# Nanobody variants against Thoeris protein ThsB

The target is the Thoeris protein ThsB TIR-like domain-containing protein from Chitinophagaceae.

Target sequence: MTRKVFFSFHYKRDIVRVSRIRNSGIVTSNYEKSSFLDHADWESIQRKGSSAIKDWIDSQLIGSTVTCVLIGSETNDREWVHYEIEQSVLRKNAVLGVYVHNMKDFNGNVDRPGFNPLAKHKINGYDLQLIAPVYDWELHDGYRSFGGWIDQAVSKFKHIGHFRG

Starting nanobody, numbered sequentially: QVQLQESGGGLVQPGGSLRLSCAASGSTSIFDFMGWYRQDPGKGRELVALIDSDGKASYAGSVKGRFTISRDNAKNTVYLEMSSLKPEDTAVYYCNAGFLLNGRLLGEFWGQGTQVTVSS

Modelled complex:
């Protein structure tokens, strides 16, 4: 049974870095990713506003057991990232963060680190960041380690009795 | 429903040139980005070139100076002009396009791929 991972990220700033992770062999061969809207659904969301976007996010979380937040320099500033974290906790998904800023862009440059968006959230009255592990894709060899990171996050959330699957 | 259709792939000798095209149908909105990926057998897809709705292009280091991405918003089409082709450019090339809302990726679409083979 293939584990479904919900990825939360700010695509515009981090498009190269996020693309390398989401489209890497380690991710595409081992995990199911959330689906994306077709054009008709996207146009509907543009007309209906924020409630349609929340409904869409909720639908993409269905069936997932792990939420992986890809953390770039601006990720903490994105409202929908925080909504996704909140809903992930309510659904009892395991949650982890992965810094992406040390990955090189097309010009060979790294980015500045961002604030950890998990720091703004709680789980069972505790700070989420004390439970949800955080890694760095480049410094901690994410290509080889990602599977282990998922297992560690799942183990931590099972230990506190807050894991749906 | 959005469909992306690539064309222009084929067999070419080292040093040769190819022009890939990808036409989008089923969308009345301009994509926030369009791009090209390539995939070797048994590997993930590698982002090769990206172009935003304003025409600002960026390229992977391995193709910079040899490949040029462009888009025609009126035709909802993206192009990849490939020159000075090398055997290591051999791959299936995939067209990609998507929509953003406040930086959030909401819609992402892929073509079926077109084979590019650089061989003597």
């Amino acid at each position: 049974m293939t584990r479904k991972v919900f990825f939360s990220f700010h695509y515009k700033r981090d498009i190269v870095r996020v693309s390398r992770i989401r489209n890497s062999g380690i991710v595409t061969s081992n995990y199911e990713k959330s689906s994306f809207l077709d054009h008709a659904d996207w146009e509907s969301i543009q007309r209906k506003g924020s409630s349609a976007i929340k409904d869409w996010i909720d639908s993409q979380l269905i069936g997932s057991t792990v939420t992986c937040v890809l953390i770039g320099s601006e990720t903490n500033d994105r409202e929908w990232v925080h909504y996704e974290i909140e809903q992930s906790v309510l659904r009892k998904n395991a949650v982890l963060g992965v810094y992406v800023h040390n990955m090189k862009d097309f010009n060979g440059n790294v980015d500045r680190p961002g604030f950890n968006p998990l720091a703004k959230h709680k789980i069972n009255g505790y700070d989420l960041q004390l439970i949800a592990p955080v890694y760095d894709w480049e410094l901690h060899d994410g290509y080889r380690s990602f599977g282990g990171w998922i297992d560690q996050a799942v183990s931590k959330f099972k230990h506190i009795g807050h894991f749906r699957g | 429903q959005v469909q992306l259709q690539e064309s222009g792939g084929g067999l070419v000798q080292p040093g040769g040139s190819l022009r890939l095209s990808c036409a989008a149908s089923g969308s009345t909105s301009i994509f926030d980005f369009m791009g090209w990926y390539r995939q070797d057998p048994g590997k993930g897809r590698e982002l090769v070139a990206l172009i935003d709705s304003d025409g600002k292009a960026s390229y992977a280091g391995s193709v910079k100076g040899r490949f040029t991405i462009s888009r025609d918003n009126a035709k909802n089409t993206v192009y990849l002009e490939m020159s000075s082709l090398k055997p290591e450019d051999t791959a299936v090339y995939y067209c990609n396009a998507g929509f953003l809302l406040n930086g959030r990726l909401l819609g992402e679409f892929w073509g079926q791929g077109t084979q590019v083979t650089v061989s003597s």

All structures and binding effects here are computed, and would need confirming by experiment.

## 1. Gly103Asn

Would Gly103Asn, in the binder's CDR3, hurt how it sticks to the target?

Prediction: Yes, it is expected to hurt. Gly103 forms a backbone-to-backbone hydrogen bond with target Tyr11. Asparagine loses that bond and rests against target His10, while binder Ser29 gains a hydrogen bond to target Glu43. Glycine may allow a loop shape that asparagine adopts less easily. The starting design remains the parent.

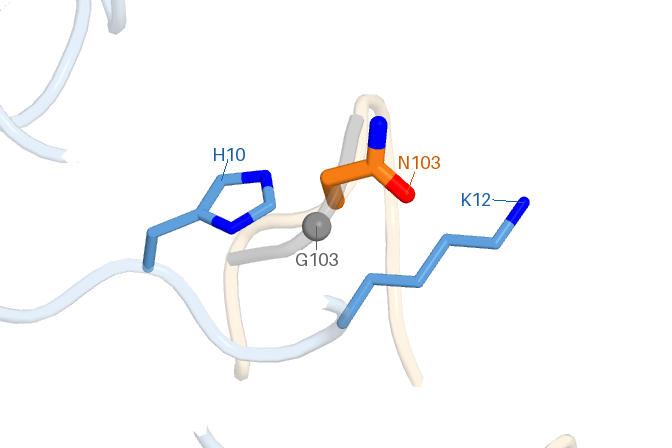
Gly103Asn near target His10 and Lys12, with the old side chain gray, the new one orange and target residues blue. In every panel, a dashed line is a polar contact in that particular model; only those that persist from model to model count as bonds in the text.

## 2. Ser29Gly

Is Ser29Gly, in CDR1, expected to increase affinity for the target?

Prediction: No, essentially no change is expected. Ser29 lies against target Trp42, whereas glycine makes no lasting contact. The serine's contact therefore seems to contribute little, and the mutation is not kept.

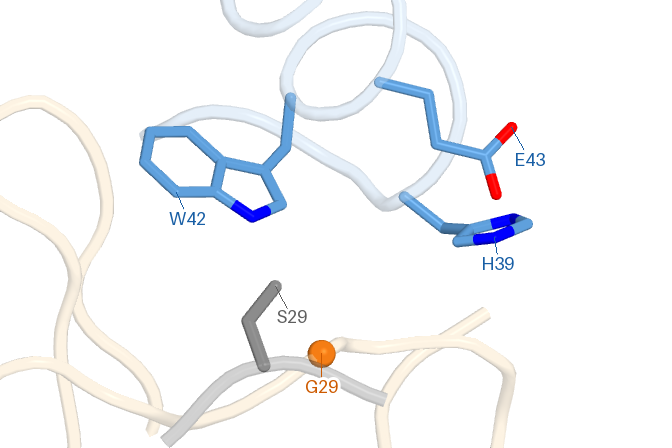
Ser29Gly beside target His39, Trp42 and Glu43.

## 3. Ser27Tyr

Does Ser27Tyr, also in CDR1, make a better, worse or equivalent binder?

Prediction: Equivalent. Ser27 only grazes target His39, while tyrosine lays its ring against both His39 and Trp42. Elsewhere, binder Phe109 loses contact with target Leu37. The added aromatic contact brings no net predicted gain, so the parent is unchanged.

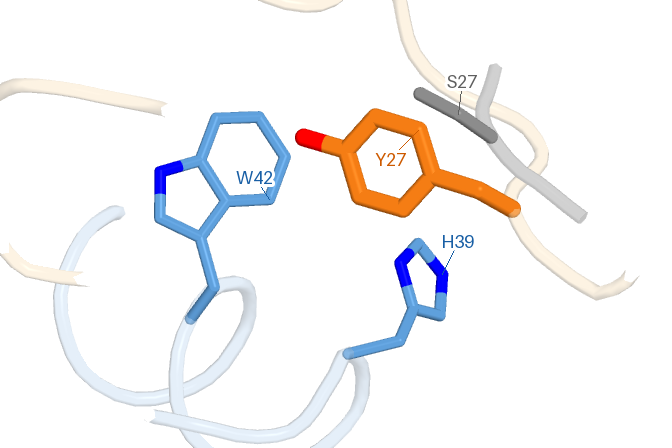
Ser27Tyr with target His39 and Trp42.

## 4. Arg104Tyr

How should the CDR3 variant Arg104Tyr rank against the parent in binding?

Prediction: Far below it. Arg104 lies along target Trp56 and Trp80 and forms a salt bridge with Glu84. The tyrosine variant cannot be placed reliably on the target, so its contacts are unknown. The site probably needs arginine's combination of a long chain to lie against the rings and a positive tip to meet the acid. Arg104 stays.

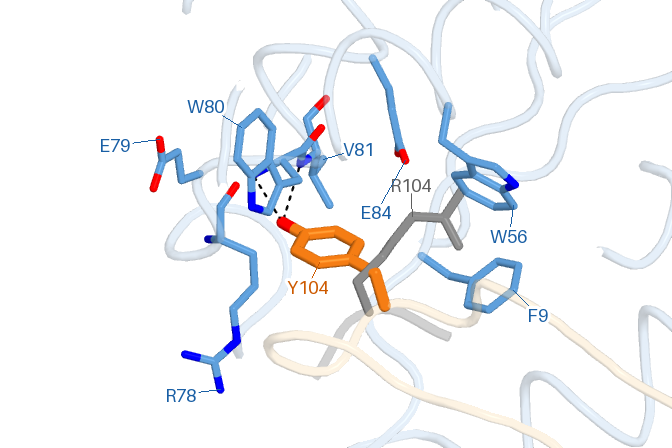
Arg104Tyr among target residues including Trp56, Trp80 and Glu84.

## 5. Asn102Asp

Is binding tighter or looser after Asn102Asp in CDR3?

Prediction: Tighter. Asn102 only brushes target His10 and Arg78. Aspartate forms a salt bridge with Arg78 and a hydrogen bond to it involving the backbone, and binder Arg104 settles against target Glu84. The two side chains are nearly the same size, so the negative charge is the likely source of the gain. This variant becomes the parent.

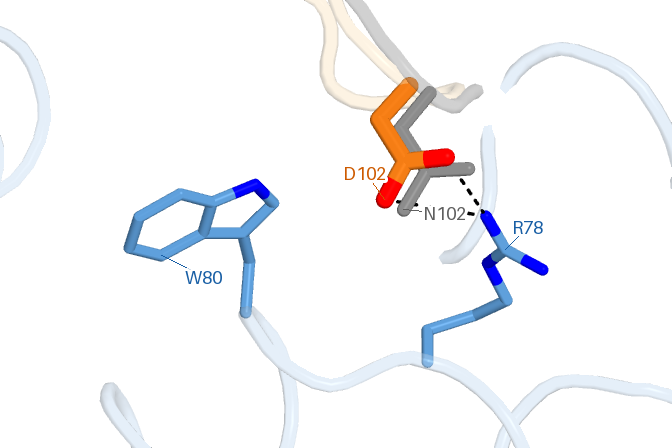
Asn102Asp near target Arg78 and Trp80.

## 6. Glu108Asp

Would Glu108Asp, in CDR3, weaken the binder's hold on the target?

Prediction: Yes, it should. Glu108 forms a salt bridge with target Arg22 and leans on Phe36. The shorter aspartate keeps the bridge but loses Phe36. Binder Leu105 also leaves Phe36, and Leu106 loses its backbone hydrogen bond with target Leu37, although Arg104 picks up target Ile53. Length appears to matter here even when charge is preserved, and Glu108 stays.

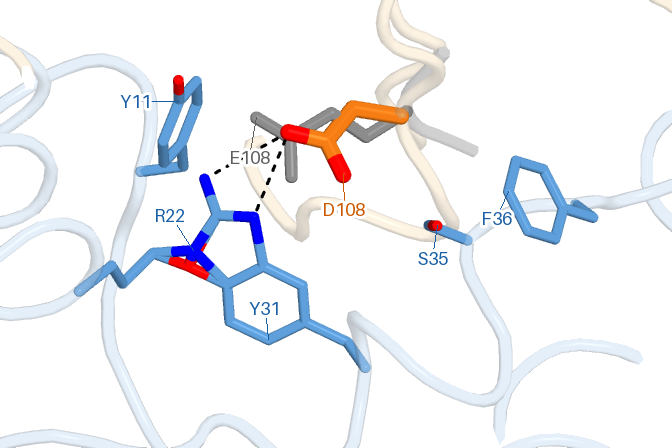
Glu108Asp with nearby target residues, including Arg22 and Phe36.

## 7. Phe109Tyr

Is Phe109Tyr, in CDR3, expected to raise affinity?

Prediction: No, it should stay about the same. Phe109 rests on target Asp38, while tyrosine lies against Leu37 and hydrogen bonds to its backbone. Meanwhile binder Val2 loses target His39, Leu105 loses Phe36, and Leu106 loses its backbone bond with Leu37. The gains and losses may cancel. The mutation is not kept.

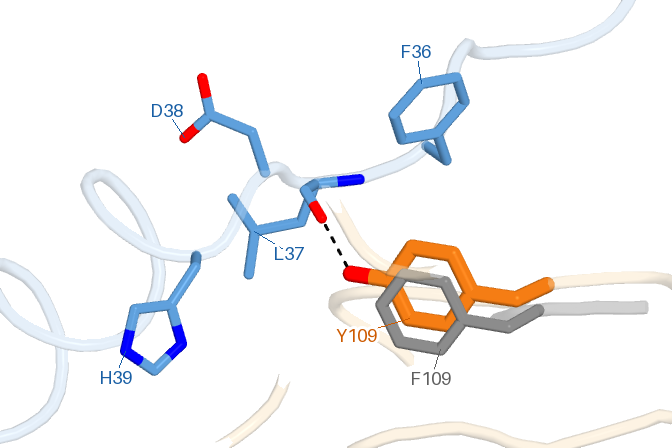
Phe109Tyr beside target Phe36, Leu37, Asp38 and His39.

## 8. Asp102Ile

Is the CDR3 variant Asp102Ile a better binder, a worse one or equivalent?

Prediction: A worse binder. Isoleucine gives up the salt bridge and hydrogen bond to target Arg78 and makes only glancing contact with His10 and Trp80. A hydrophobic side chain apparently finds too little to bury here to make up for the lost charge. Asp102 stays.

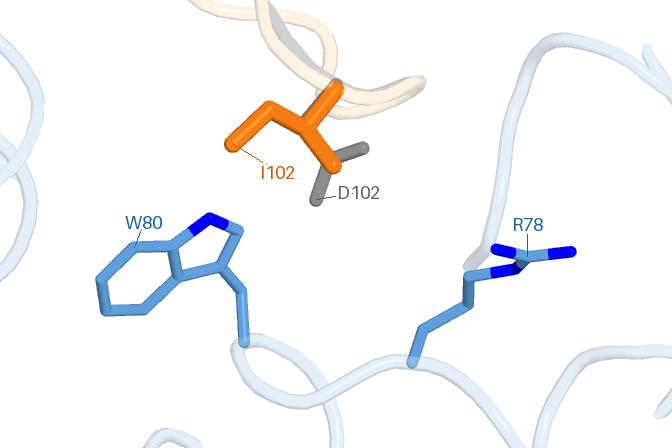
Asp102Ile near target Arg78 and Trp80.

## 9. Gly98Val

Where should Gly98Val, near the start of CDR3, rank against the parent in binding?

Prediction: Far above it. Gly98 has no stable contact with the target. Valine sits against target Tyr11, while binder Phe33 loses its contact with that residue. The compact, nonpolar side chain plausibly fills a space beside the ring, and its branching may also steady the loop. The variant becomes the parent, carrying Gly98Val/Asn102Asp.

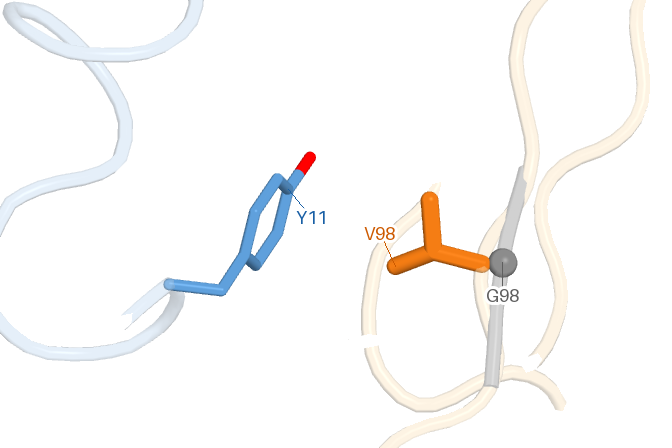
Gly98Val next to target Tyr11.

## 10. Ser58Thr

Tighter or looser binding after Ser58Thr in CDR2?

Prediction: Looser. Serine and threonine both lie against target Phe106, so the contacts do not explain the difference. The extra methyl group may fit awkwardly, but that is only a guess. Ser58 stays.

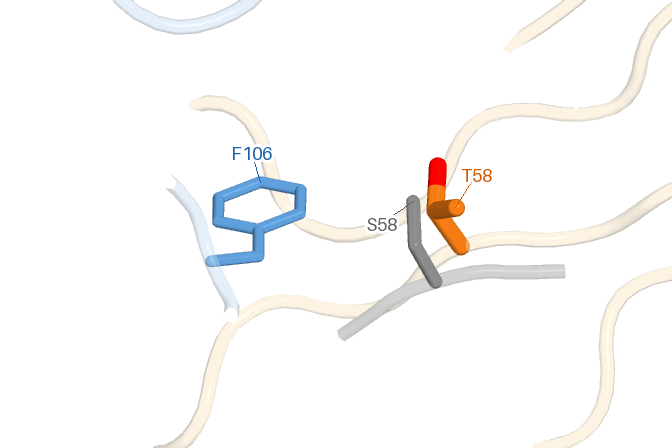
Ser58Thr next to target Phe106.

## 11. Ser29Thr

Would Ser29Thr, in CDR1, harm binding?

Prediction: No, it likely has no real effect. In this parent, Ser29 touches target Trp42 and hydrogen bonds to Glu43, and threonine keeps only the Trp42 contact. Binder Phe33 regains target Tyr11 and Leu101 reaches Ile45 and Gln46, while Gly103 loses its backbone bond with Tyr11. These shifts may balance out, and the parent is unchanged.

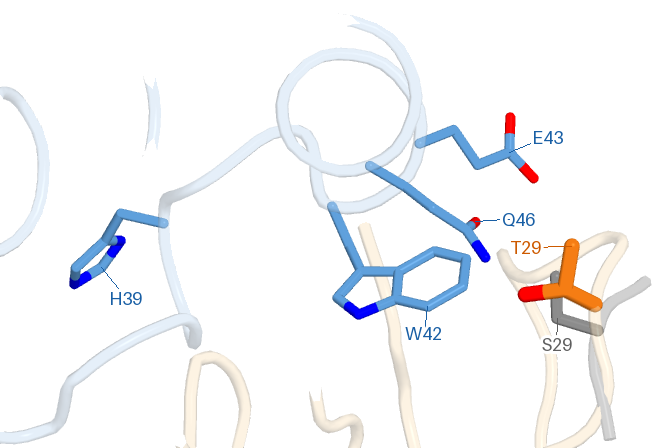
Ser29Thr with target His39, Trp42, Glu43 and Gln46.

## 12. Tyr59Phe

Should Tyr59Phe, in CDR2, increase affinity?

Prediction: No, little change is expected. Either ring only skims target Phe106, which suggests that the tyrosine hydroxyl has little role at the interface. The mutation is not kept.

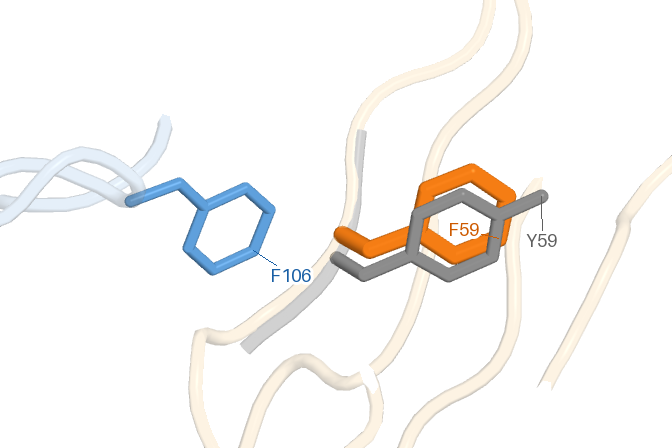
Tyr59Phe near target Phe106.

## 13. Asp102Asn

Does the CDR3 reversion Asp102Asn give a better, worse or equivalent binder?

Prediction: A worse binder. In this parent's model, Asp102 shows no salt bridge and just grazes target Trp80. Asparagine lightly touches His10, Arg78 and Trp80, so direct contacts do not account for the loss. The result agrees with variant 5, however, and attraction toward Arg78 may help even without a fixed pairing. Asp102 stays.

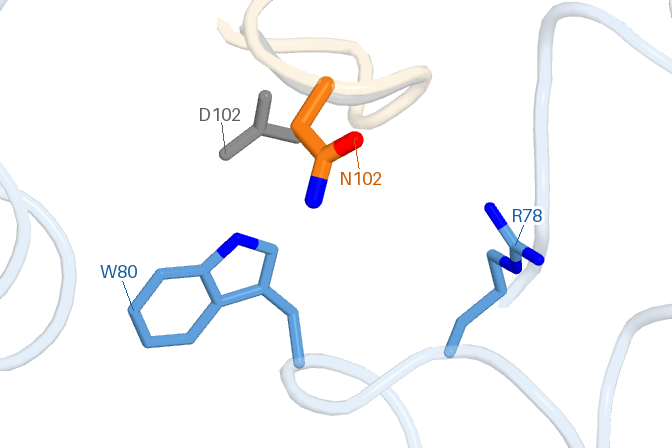
Asp102Asn near target Arg78 and Trp80.

## 14. Val98Lys

How should the CDR3 variant Val98Lys rank against the parent in binding?

Prediction: Far below it. Lysine keeps valine's contact with target Tyr11 and even adds a hydrogen bond to it. A likely explanation is that confining a long, charged side chain here costs much more than that bond repays. Taken with the glycine result, this points to a site suited to a compact hydrophobic group. Val98 stays.

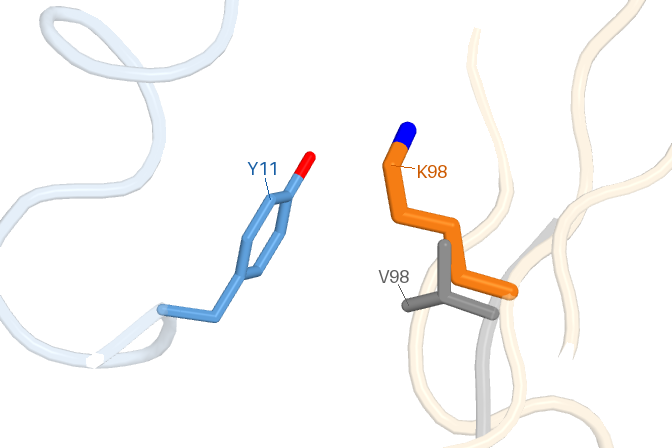
Val98Lys next to target Tyr11.

## 15. Leu50Tyr

Does Leu50Tyr, in CDR2, tighten or loosen binding?

Prediction: It tightens it. Leu50 touches target Ile15, while tyrosine reaches both Ile15 and Phe106. Binder Ser58 loses its own contact with Phe106. The larger ring probably covers this hydrophobic patch better, spanning a helix residue and a loop residue. The variant becomes the parent, carrying Leu50Tyr/Gly98Val/Asn102Asp.

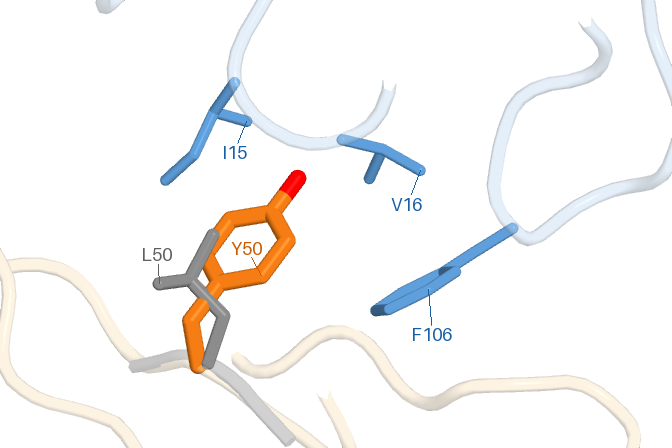
Leu50Tyr with target Ile15, Val16 and Phe106.

## 16. Asp102Glu

Would Asp102Glu, in CDR3, hurt the binder's grip?

Prediction: No, a real effect is unlikely. Asp102 here makes slight contact with target Arg78 and Trp80. The longer glutamate rests on Ile53 instead, and binder Phe33 regains target Tyr11. With both acids level, and asparagine and isoleucine predicted to be weaker, charge seems to count for more than exact contacts. The parent keeps Asp102.

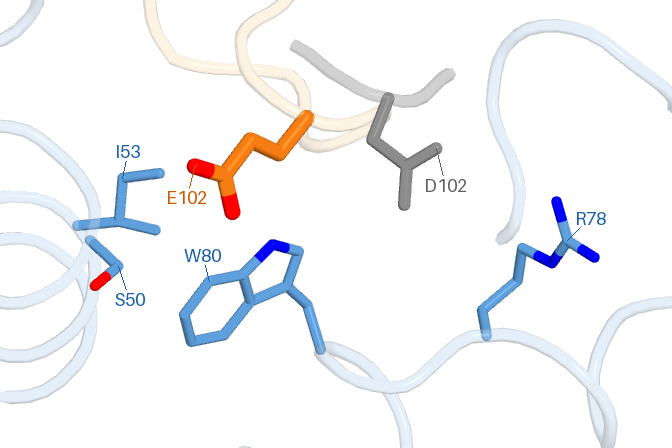
Asp102Glu among target Ser50, Ile53, Arg78 and Trp80.

## 17. Ser29Phe

Is Ser29Phe, in CDR1, expected to improve affinity?

Prediction: No, it should be about the same. Phenylalanine keeps serine's contact with target Trp42 and adds His39. Glycine, threonine and phenylalanine each match serine, suggesting that this position has little influence on predicted binding. The mutation is not kept.

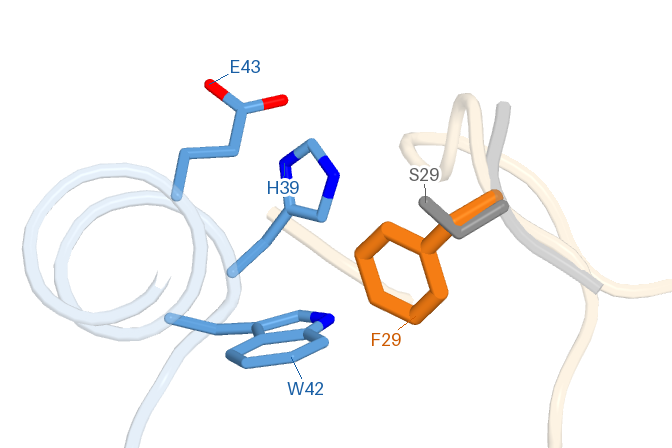
Ser29Phe beside target His39, Trp42 and Glu43.

## The best design and what the target wants

The best design is Leu50Tyr/Gly98Val/Asn102Asp. It is predicted to bind far better than the starting nanobody, and its interface is modelled with confidence.

Final sequence: QVQLQESGGGLVQPGGSLRLSCAASGSTSIFDFMGWYRQDPGKGRELVAYIDSDGKASYAGSVKGRFTISRDNAKNTVYLEMSSLKPEDTAVYYCNAVFLLDGRLLGEFWGQGTQVTVSS

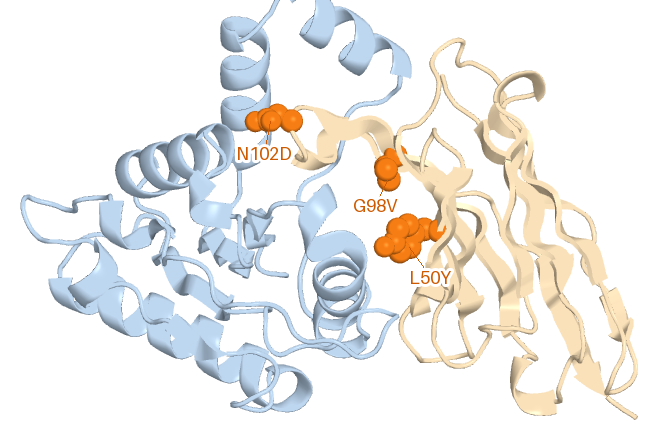
The final complex, with the target pale blue, the binder pale orange and the side chains that differ from the start as orange spheres.

The predictions favor an interface carried mainly by CDR3. At binder position 98 they prefer a compact hydrophobic side chain, valine, against target Tyr11. At 104 they favor arginine, lying on target Trp80 and pairing with Glu84. Position 108 does better with glutamate, long enough to touch target Phe36 while pairing with Arg22. Position 102 prefers an acid of either length, although its salt bridge to target Arg78 does not persist in the final model. Glycine is favored at 103, where the backbone meets target Tyr11. In CDR2, the predictions favor tyrosine at 50, spanning target Ile15 and Phe106, and serine at 58.

Other contacts appear in the final model but are untested by mutation. Binder Phe99, Leu100, Leu101, Leu105 and Leu106 cover a largely hydrophobic target surface that includes Phe9, Tyr11, Trp42, Ile53 and Trp56. In the framework, Tyr37, Arg45 and Lys64 hydrogen bond to target Ser19, Asn23 and Asn107, respectively, while Leu47 and Ala60 meet Phe106.

The predictions argue most strongly against lysine at binder position 98 and tyrosine at 104. They also disfavor asparagine or isoleucine at 102, asparagine at 103, aspartate at 108 and threonine at 58. The mutations tried at 27, 29, 59 and 109 make little predicted difference, even where they add a ring contact or a hydrogen bond.